Biochemist: The target is the YciI-like protein from Pseudomonas chlororaphis.

Target sequence: MLYAVHCFAEHFPNAFAEPRFGEHRAYWDASVCTLMSSQLFAADGVTLVGSFFVMRAQSLEQVRAFSLNDPFNKANLWKHIEVNPINVRVVNL

Starting antibody Fv, numbered sequentially along each chain: VH: EVKLEESGGGLVQAGGSMKLSCVASGFTLSNHYMNWVRQSPEKGLEWVAEILIKAVNYATHYAESVKGRFSISRDDSRSTVYLQMNNLRAEDTGIYYCTRESTDYGPVFEYWGQGTSVTVSS VL: DIVLTQSPASLAVSPGQRATISCRPSESLKNPLGNLVNWFQQKPGQPPKLLIYAASKLASGVPARFTGSGSGTDFSLNIHPMEEDDIAMYFCQQSYSEPATFGGGTKLEIK

Backbone model:
Amino acid sequence: MLYAVHCFAEHFPNAFAEPRFGEHRAYWDASVCTLMSSQLFAADGVTLVGSFFVMRAQSLEQVRAFSLNDPFNKANLWKHIEVNPINVRVVNL
Amino acid sequence: EVKLEESGGGLVQAGGSMKLSCVASGFTLSNHYMNWVRQSPEKGLEWVAEILIKAVNYATHYAESVKGRFSISRDDSRSTVYLQMNNLRAEDTGIYYCTRESTDYGPVFEYWGQGTSVTVSS
Amino acid sequence: DIVLTQSPASLAVSPGQRATISCRPSESLKNPLGNLVNWFQQKPGQPPKLLIYAASKLASGVPARFTGSGSGTDFSLNIHPMEEDDIAMYFCQQSYSEPATFGGGTKLEIK
């Protein structure tokens, strides 16, 4: 089953200076279950505010555990994390 | 059966060095973040160091009290985690536990070894 | 660093009765995916053993007489009925924000 993972921080520290940023990227990129990995920007289109992922998993519990082990979450950088099962109807990338 | 077995502790002079080993069995070490946690009467339980997995380039993190002096490493082919301790101080005295972080429960110290005793003489 | 204050430091309970141990963090431990507090039991000469994760979830093989509860800045471990085998030190620990930190411990004894 596929799951959307929406991660949001109210104020994202300087991402390029944050030592966990490279770990966070590698963590999601290395999983074959990560089908989409994207950055979220504020309405200005340039201020980084979070991440959005699409993940294949066997259960909601697996996605929650995976999200908790994200180096960004271990560093307490997320203000909000939302996980929902999804049905993908159309992809036009 | 998950098993972690630490070794390499003992008595060491302040300013000296020591290397601890943790041999893992009953699970695939390469899938798990691994940690060292120490215990002393004065400070209780204190996290020391973490090493992540190959997928994240074996990234390491250290408690501020040991940063620059301690180095965690792993050899997944030998199912072993190491802690190199340099420039040892009296406050490093304690029992050192190797612990496995869970993948199913989140970042939880799920399994612990029996520990190895380190005494730093002044 | 997050300081975890446990109370009481020592507790004596008769077999069959209820033991309650408190853990109060210096800030809220509420992650978006749950309360990231864990409880450990440590018997003399042994390493810590995981009892409870995510504030209230039982680790595999832990008896149901152990229950965890609380949220934010007030957490507790409850043991009912108390058994002689439960004589140990008990520690809370937070996984909310690095570095991971532990409470000072509570010694549980037979009354």

All structures and binding outcomes here are computed, not measured.

What does heavy Tyr105Leu do?

Structural biologist: Tyr105, in CDR-H3, has no steady contact with the target, and predicted affinity is essentially unchanged. The leucine only grazes target Ala65, so the position seems to contribute little. The starting sequence remains the working design.

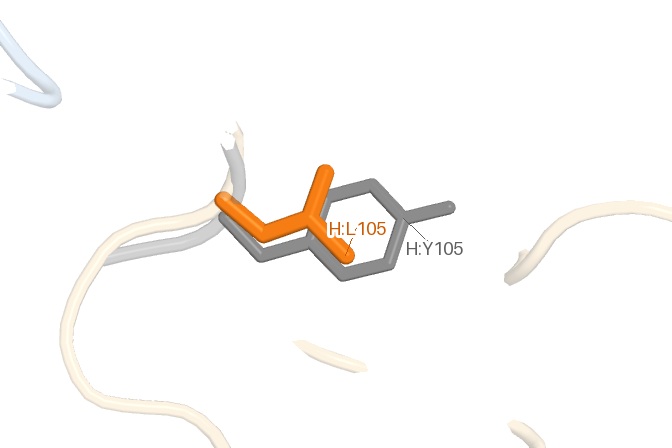
Heavy Tyr105Leu, with the old side chain gray and the new one orange; target residues, blue in these close-ups, are too distant to appear. Here and below, any dashes link polar atoms that lie close in one sampled model; the text goes by what most predictions agree on, which may be fewer bonds.

Biochemist: And light Leu33Arg + Tyr96Phe?

Structural biologist: Leu33 rests against target Arg64, Leu68 and Ile81, and Tyr96 against target Asn76. Predicted binding is much weaker, and the complex has no reliable model. Arginine probably suits a greasy patch beside another arginine poorly, though its effect cannot be separated from the lost tyrosine hydroxyl.

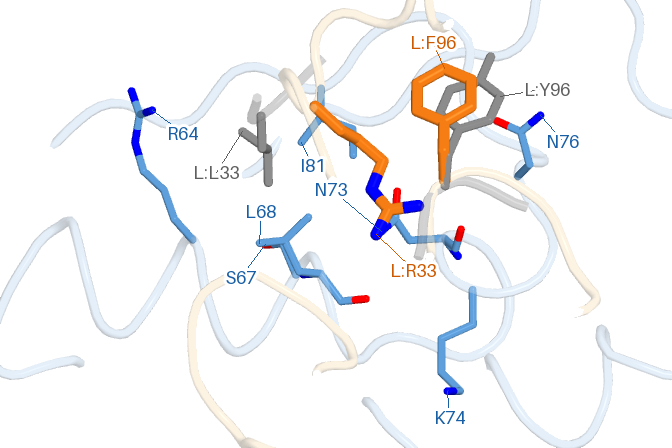
Light Leu33Arg + Tyr96Phe, overlaid on the earlier pose, with target Arg64, Leu68, Asn76 and Ile81.

Biochemist: What about heavy Ser102Thr?

Structural biologist: The backbone of Ser102 hydrogen-bonds to target Asn69. Predicted affinity falls, and the binding geometry becomes uncertain. Threonine keeps the hydroxyl but adds a methyl, which may crowd the loop or shift that backbone.

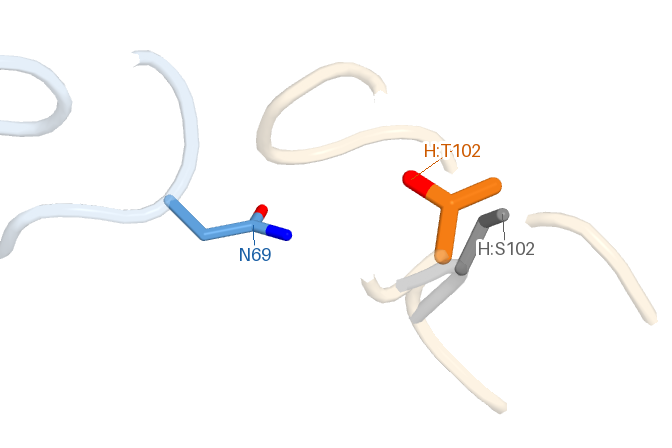
Heavy Ser102Thr, overlaid on the earlier pose, with target Asn69.

Biochemist: Further along that loop, heavy Gly106Asp + Pro107Ile?

Structural biologist: Gly106 brushes target Ala65, Leu68 and Asn69, while Pro107 lies against target Leu68 and Lys74. The modelled interaction gets far weaker, with no dependable placement. Glycine and proline have unusual backbone preferences, so replacing both plausibly reshapes CDR-H3.

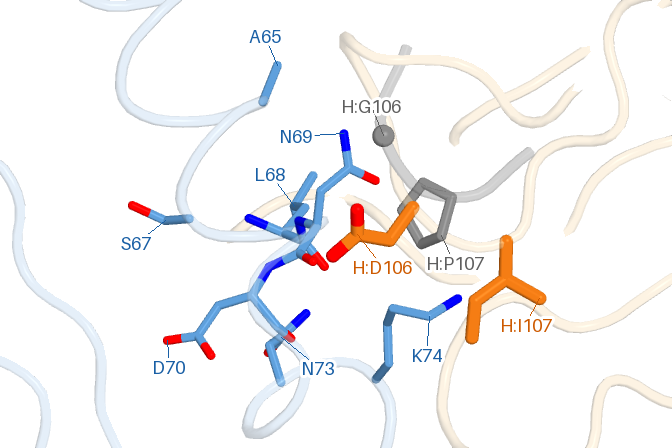
Heavy Gly106Asp + Pro107Ile, overlaid on the earlier pose, with target Ala65, Leu68, Asn69 and Lys74.

Biochemist: How does heavy Gly106Trp + light Glu98Trp fare?

Structural biologist: Gly106 sits just at the target's surface. Glu98 forms salt bridges with target Arg20 and Lys74, and also meets Lys74 through packing and a backbone-to-backbone hydrogen bond. Predicted affinity falls sharply, leaving the pose unresolved. Lost charge pairing, bulk in place of glycine, or both could explain it.

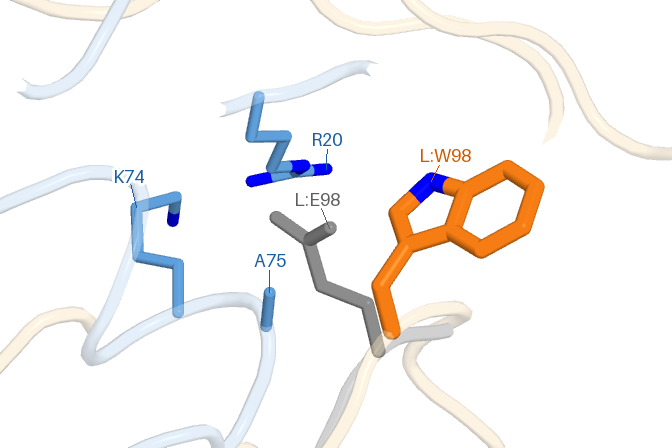
Light Glu98Trp with target Arg20, Lys74 and Ala75.

Biochemist: What happens with heavy Thr103Arg + Asp104Asn?

Structural biologist: Both lightly touch target Ala65, and Thr103 also reaches target Asn69. Predicted binding is weaker, and the new contacts cannot be trusted. Such light contacts explain little; altered loop shape or charge may be responsible.

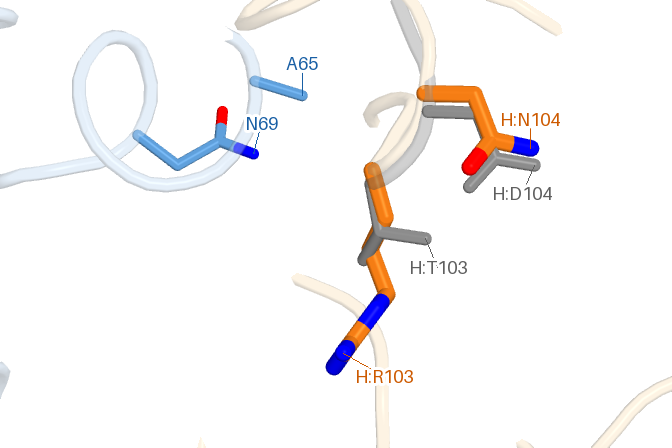
Heavy Thr103Arg + Asp104Asn with target Ala65 and Asn69.

Biochemist: And heavy Leu52Ile + light Leu36Phe?

Structural biologist: Leu52, in CDR-H2, skims target Arg20, Glu23 and Pro71, and Leu36 leans on target Leu68. The modelled interaction gets much weaker, without a settled pose. Both replacements are hydrophobic, so shape is the likelier problem, though at which site is unclear.

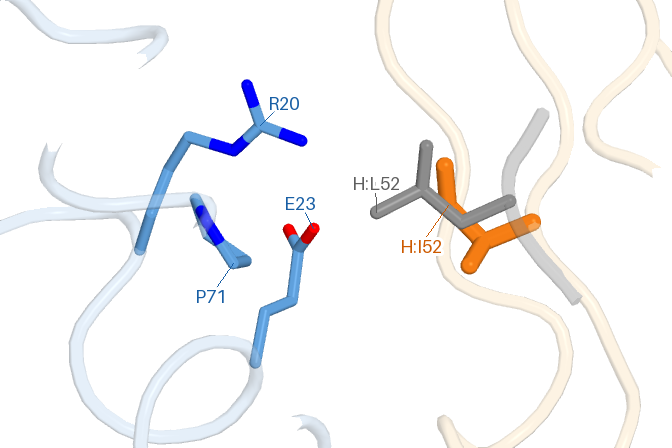
Heavy Leu52Ile with target Arg20, Glu23 and Pro71.

Biochemist: What of heavy Tyr33Leu + light Leu36His?

Structural biologist: Tyr33 hydrogen-bonds to the backbone of target Asn69 and lies against target Lys74, while Leu36 contacts target Leu68. Predicted affinity falls, and the arrangement is in doubt. Leucine cannot supply tyrosine's side-chain hydrogen bond, and histidine is a more polar partner for Leu68; either could matter.

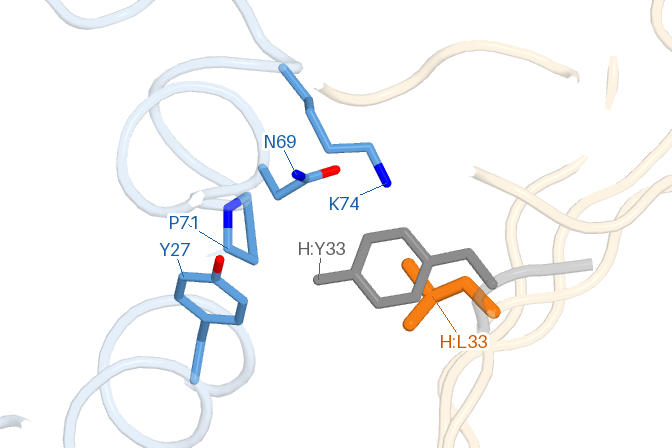
Heavy Tyr33Leu with target Tyr27, Asn69, Pro71 and Lys74.

Biochemist: How about heavy Leu52Val + Ser102Gln?

Structural biologist: Leu52 is marginally in contact with target Arg20, Glu23 and Pro71, and Ser102 makes the backbone bond to target Asn69. Predicted binding is far weaker, with no trustworthy structure. This fits limited room at 102, but valine, branched near the backbone like isoleucine, may also suit 52 poorly.

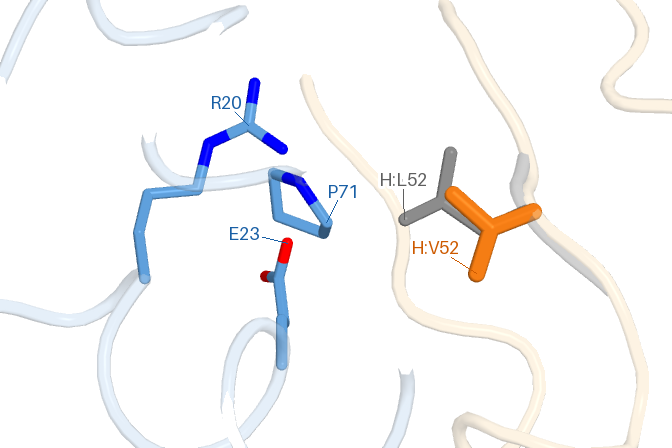
Heavy Leu52Val, overlaid on the earlier pose, with target Arg20, Glu23 and Pro71.

Biochemist: And heavy Thr103Ser alone?

Structural biologist: Thr103 only grazes target Ala65 and Asn69. The modelled interaction gets weaker, and the pose is uncertain. The contacts do not account for this; perhaps threonine's branching steadies the loop.

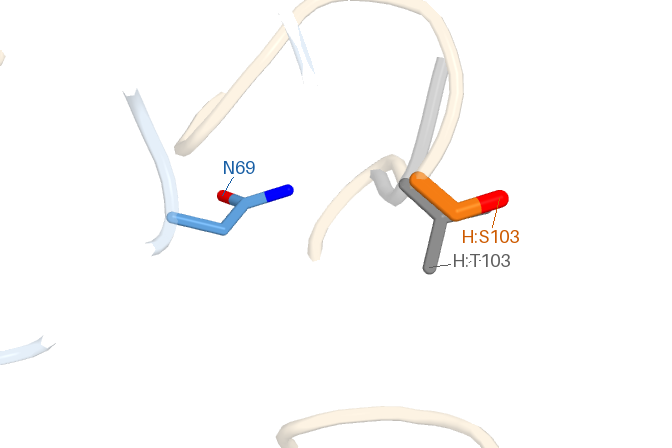
Heavy Thr103Ser with target Asn69.

Biochemist: What does heavy Glu50Lys + light Ser97Val do?

Structural biologist: Glu50 forms a salt bridge with target Lys74, and Ser97 sits against target Asn76. Predicted affinity falls steeply, and no placement is convincing. Lysine facing lysine probably turns attraction into repulsion, although the valine may contribute.

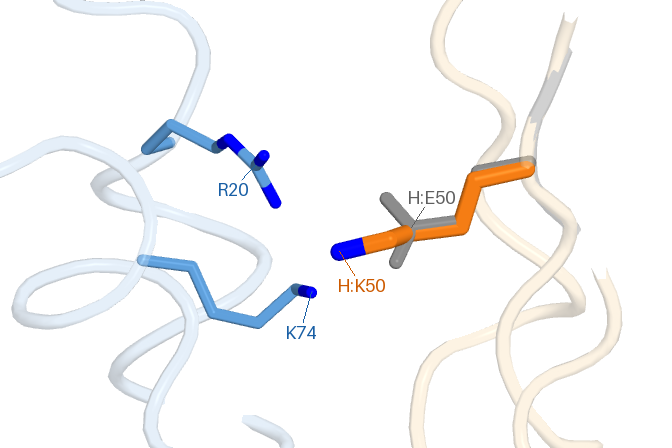
Heavy Glu50Lys, overlaid on the earlier pose, with target Arg20 and Lys74.

Biochemist: And heavy Glu110Asp + light Tyr96Lys?

Structural biologist: Glu110 makes no lasting target contact, and Tyr96 rests on target Asn76. Predicted affinity rises, and this variant becomes the working design. Asp110 also stays clear of the target, Lys96 keeps the Asn76 contact, and heavy Tyr33 now packs against target Asn69. A flexible, polar side chain may suit Asn76, but neither substitution can be credited alone.

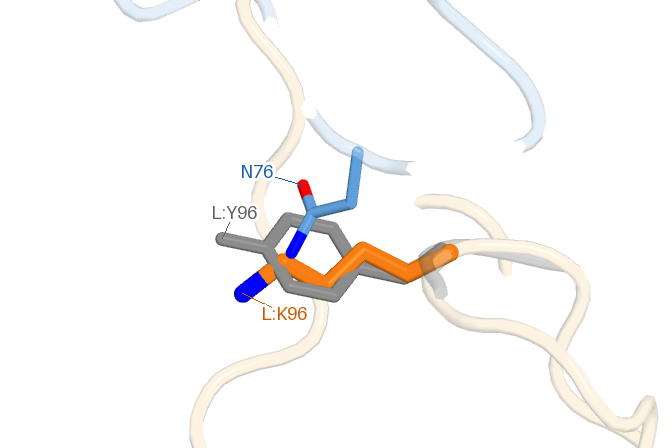
Light Tyr96Lys with target Asn76.

Biochemist: On that background, heavy Pro107Leu + light Glu98Lys?

Structural biologist: Pro107 contacts target Leu68 and Lys74. Glu98 here pairs with target Arg20 and lies against Lys74. Predicted binding is much weaker, with the geometry unresolved. A positive charge between those basic residues is probably unfavorable, and losing proline may loosen CDR-H3.

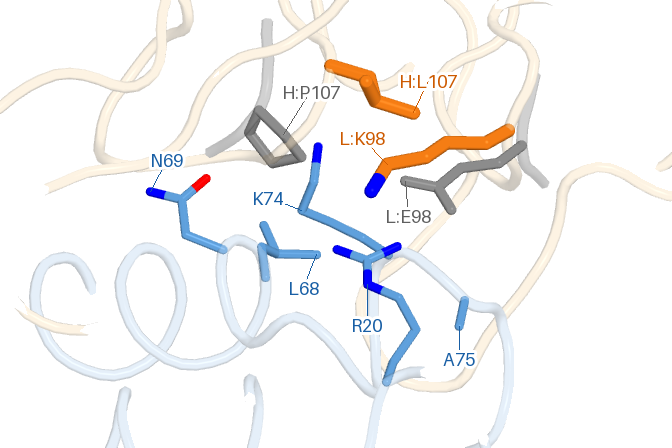
Heavy Pro107Leu + light Glu98Lys, overlaid on the earlier pose, with target Arg20, Leu68 and Lys74.

Biochemist: What about heavy Glu50Lys + Ser102Phe?

Structural biologist: Glu50 pairs with target Lys74, and the Ser102 backbone bonds to target Asn69. The modelled interaction gets far weaker and yields no reliable pose. Charge repulsion and crowding are both plausible, consistent with the earlier variants at these positions.

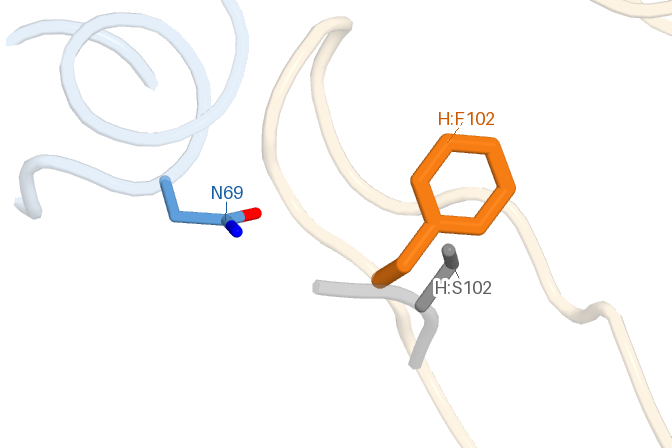
Heavy Ser102Phe, overlaid on the earlier pose, with target Asn69.

Biochemist: And heavy Ile53Ser?

Structural biologist: Ile53, in CDR-H2, has no stable contact with the target. Predicted binding is stronger, so the serine joins the working design. It makes no steady contact either, so any explanation is indirect, perhaps a change in how the loop sits.

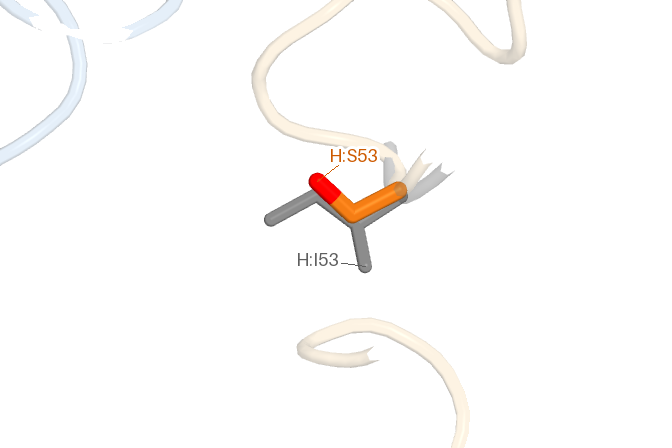
Heavy Ile53Ser, with no target residue near enough to draw.

Biochemist: How does heavy Glu101Thr + light Pro32Gly fare?

Structural biologist: Glu101 forms a salt bridge with target Lys74, and Pro32 lies against target His80 and Ile81. Predicted affinity rises, and both substitutions enter the working design. Thr101 merely brushes target Asn69, and Gly32 only skims His80 and Ile81.

Elsewhere, light Lys96 gains a hydrogen bond to target Asn76, light Ser97 packs against that asparagine, and light Glu98 regains its backbone bond to Lys74. Packing is lost between heavy Val56 and target Ala26, heavy Pro107 and Lys74, and light Leu33 and target Ser67. The antibody seems to resettle in favor of CDR-L3, though which substitution drives this is unknown.

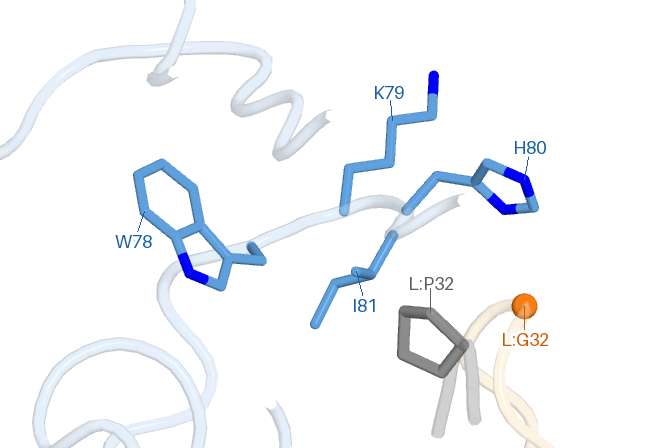
Light Pro32Gly with target Trp78, Lys79, His80 and Ile81.

Biochemist: And heavy Tyr33Pro + light Leu36Phe?

Structural biologist: Tyr33 packs against target Tyr27, Asn69 and Lys74 and hydrogen-bonds to the Asn69 backbone, while Leu36 contacts target Leu68. The modelled interaction gets weaker, so the working design stands. Pro33 just grazes Lys74, whereas Phe36 still meets Leu68. Heavy Pro107 recovers its Lys74 contact, but light Glu98 loses its salt bridge there. Removing the tyrosine looks the likelier cause, though it is not isolated.

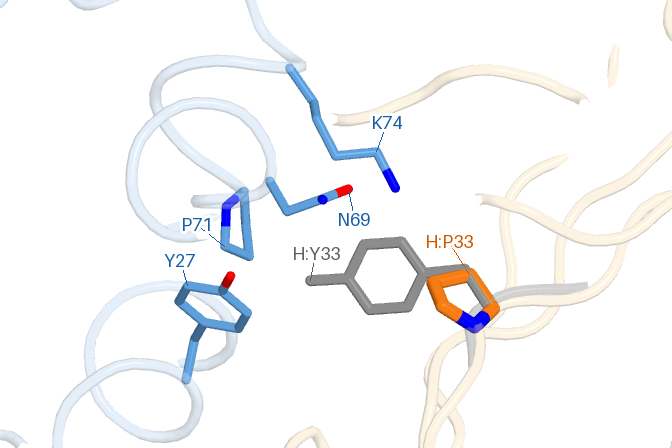
Heavy Tyr33Pro with target Tyr27, Asn69, Pro71 and Lys74.

Biochemist: Which design is best overall?

Structural biologist: The one carrying heavy Ile53Ser + Glu101Thr + Glu110Asp and light Pro32Gly + Tyr96Lys. Its predicted binding is far stronger than at the start, and its interface is modelled with confidence.

Final sequence: VH: EVKLEESGGGLVQAGGSMKLSCVASGFTLSNHYMNWVRQSPEKGLEWVAEILSKAVNYATHYAESVKGRFSISRDDSRSTVYLQMNNLRAEDTGIYYCTRTSTDYGPVFDYWGQGTSVTVSS VL: DIVLTQSPASLAVSPGQRATISCRPSESLKNGLGNLVNWFQQKPGQPPKLLIYAASKLASGVPARFTGSGSGTDFSLNIHPMEEDDIAMYFCQQSKSEPATFGGGTKLEIK

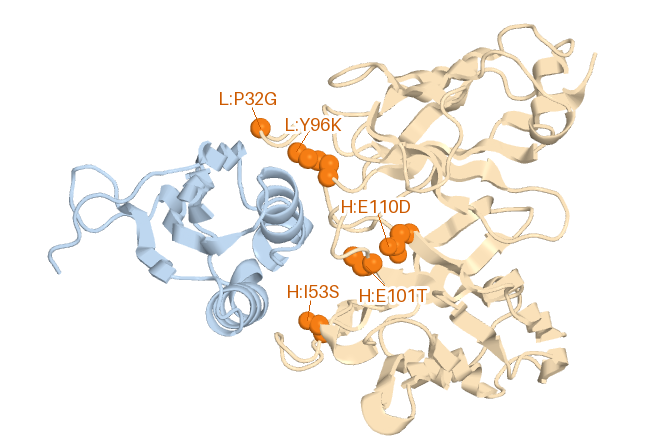
The final complex, with the target pale blue, the antibody pale orange and the side chains that differ from the start as orange spheres.

Biochemist: So what does this target want from a binder?

Structural biologist: The predictions favor acidic side chains at heavy 50 and light 98, both pairing with target Lys74 and the latter also with target Arg20. The acid at heavy 101 is dispensable, at least alongside light Gly32. They favor tyrosine at heavy 33 and a small serine at heavy 102, both hydrogen-bonding to target Asn69.

The hydrophobic patch around target Leu68 and Ile81 is covered by light Leu33, with light Leu36 and heavy Pro107 joining it on Leu68. Polar light Lys96 and Ser97 meet target Asn76. Other modelled contacts were never varied: heavy His61 with target Arg20 and Glu23, heavy Val56 and Ala59 along the Glu23 helix, light Asn31 with target Asn73 and Ile81, and light Lys57 with target Glu61, despite the nearby like charge of target Arg64.

The predictions also favor serine at heavy 53 and keeping heavy Thr103, for reasons the contacts leave unclear. Largely on the evidence of paired substitutions, they argue against positive charge facing Arg20 or Lys74, charge on the hydrophobic patch, added bulk at heavy 102 or 106, and replacing heavy Tyr33, Leu52 or Pro107.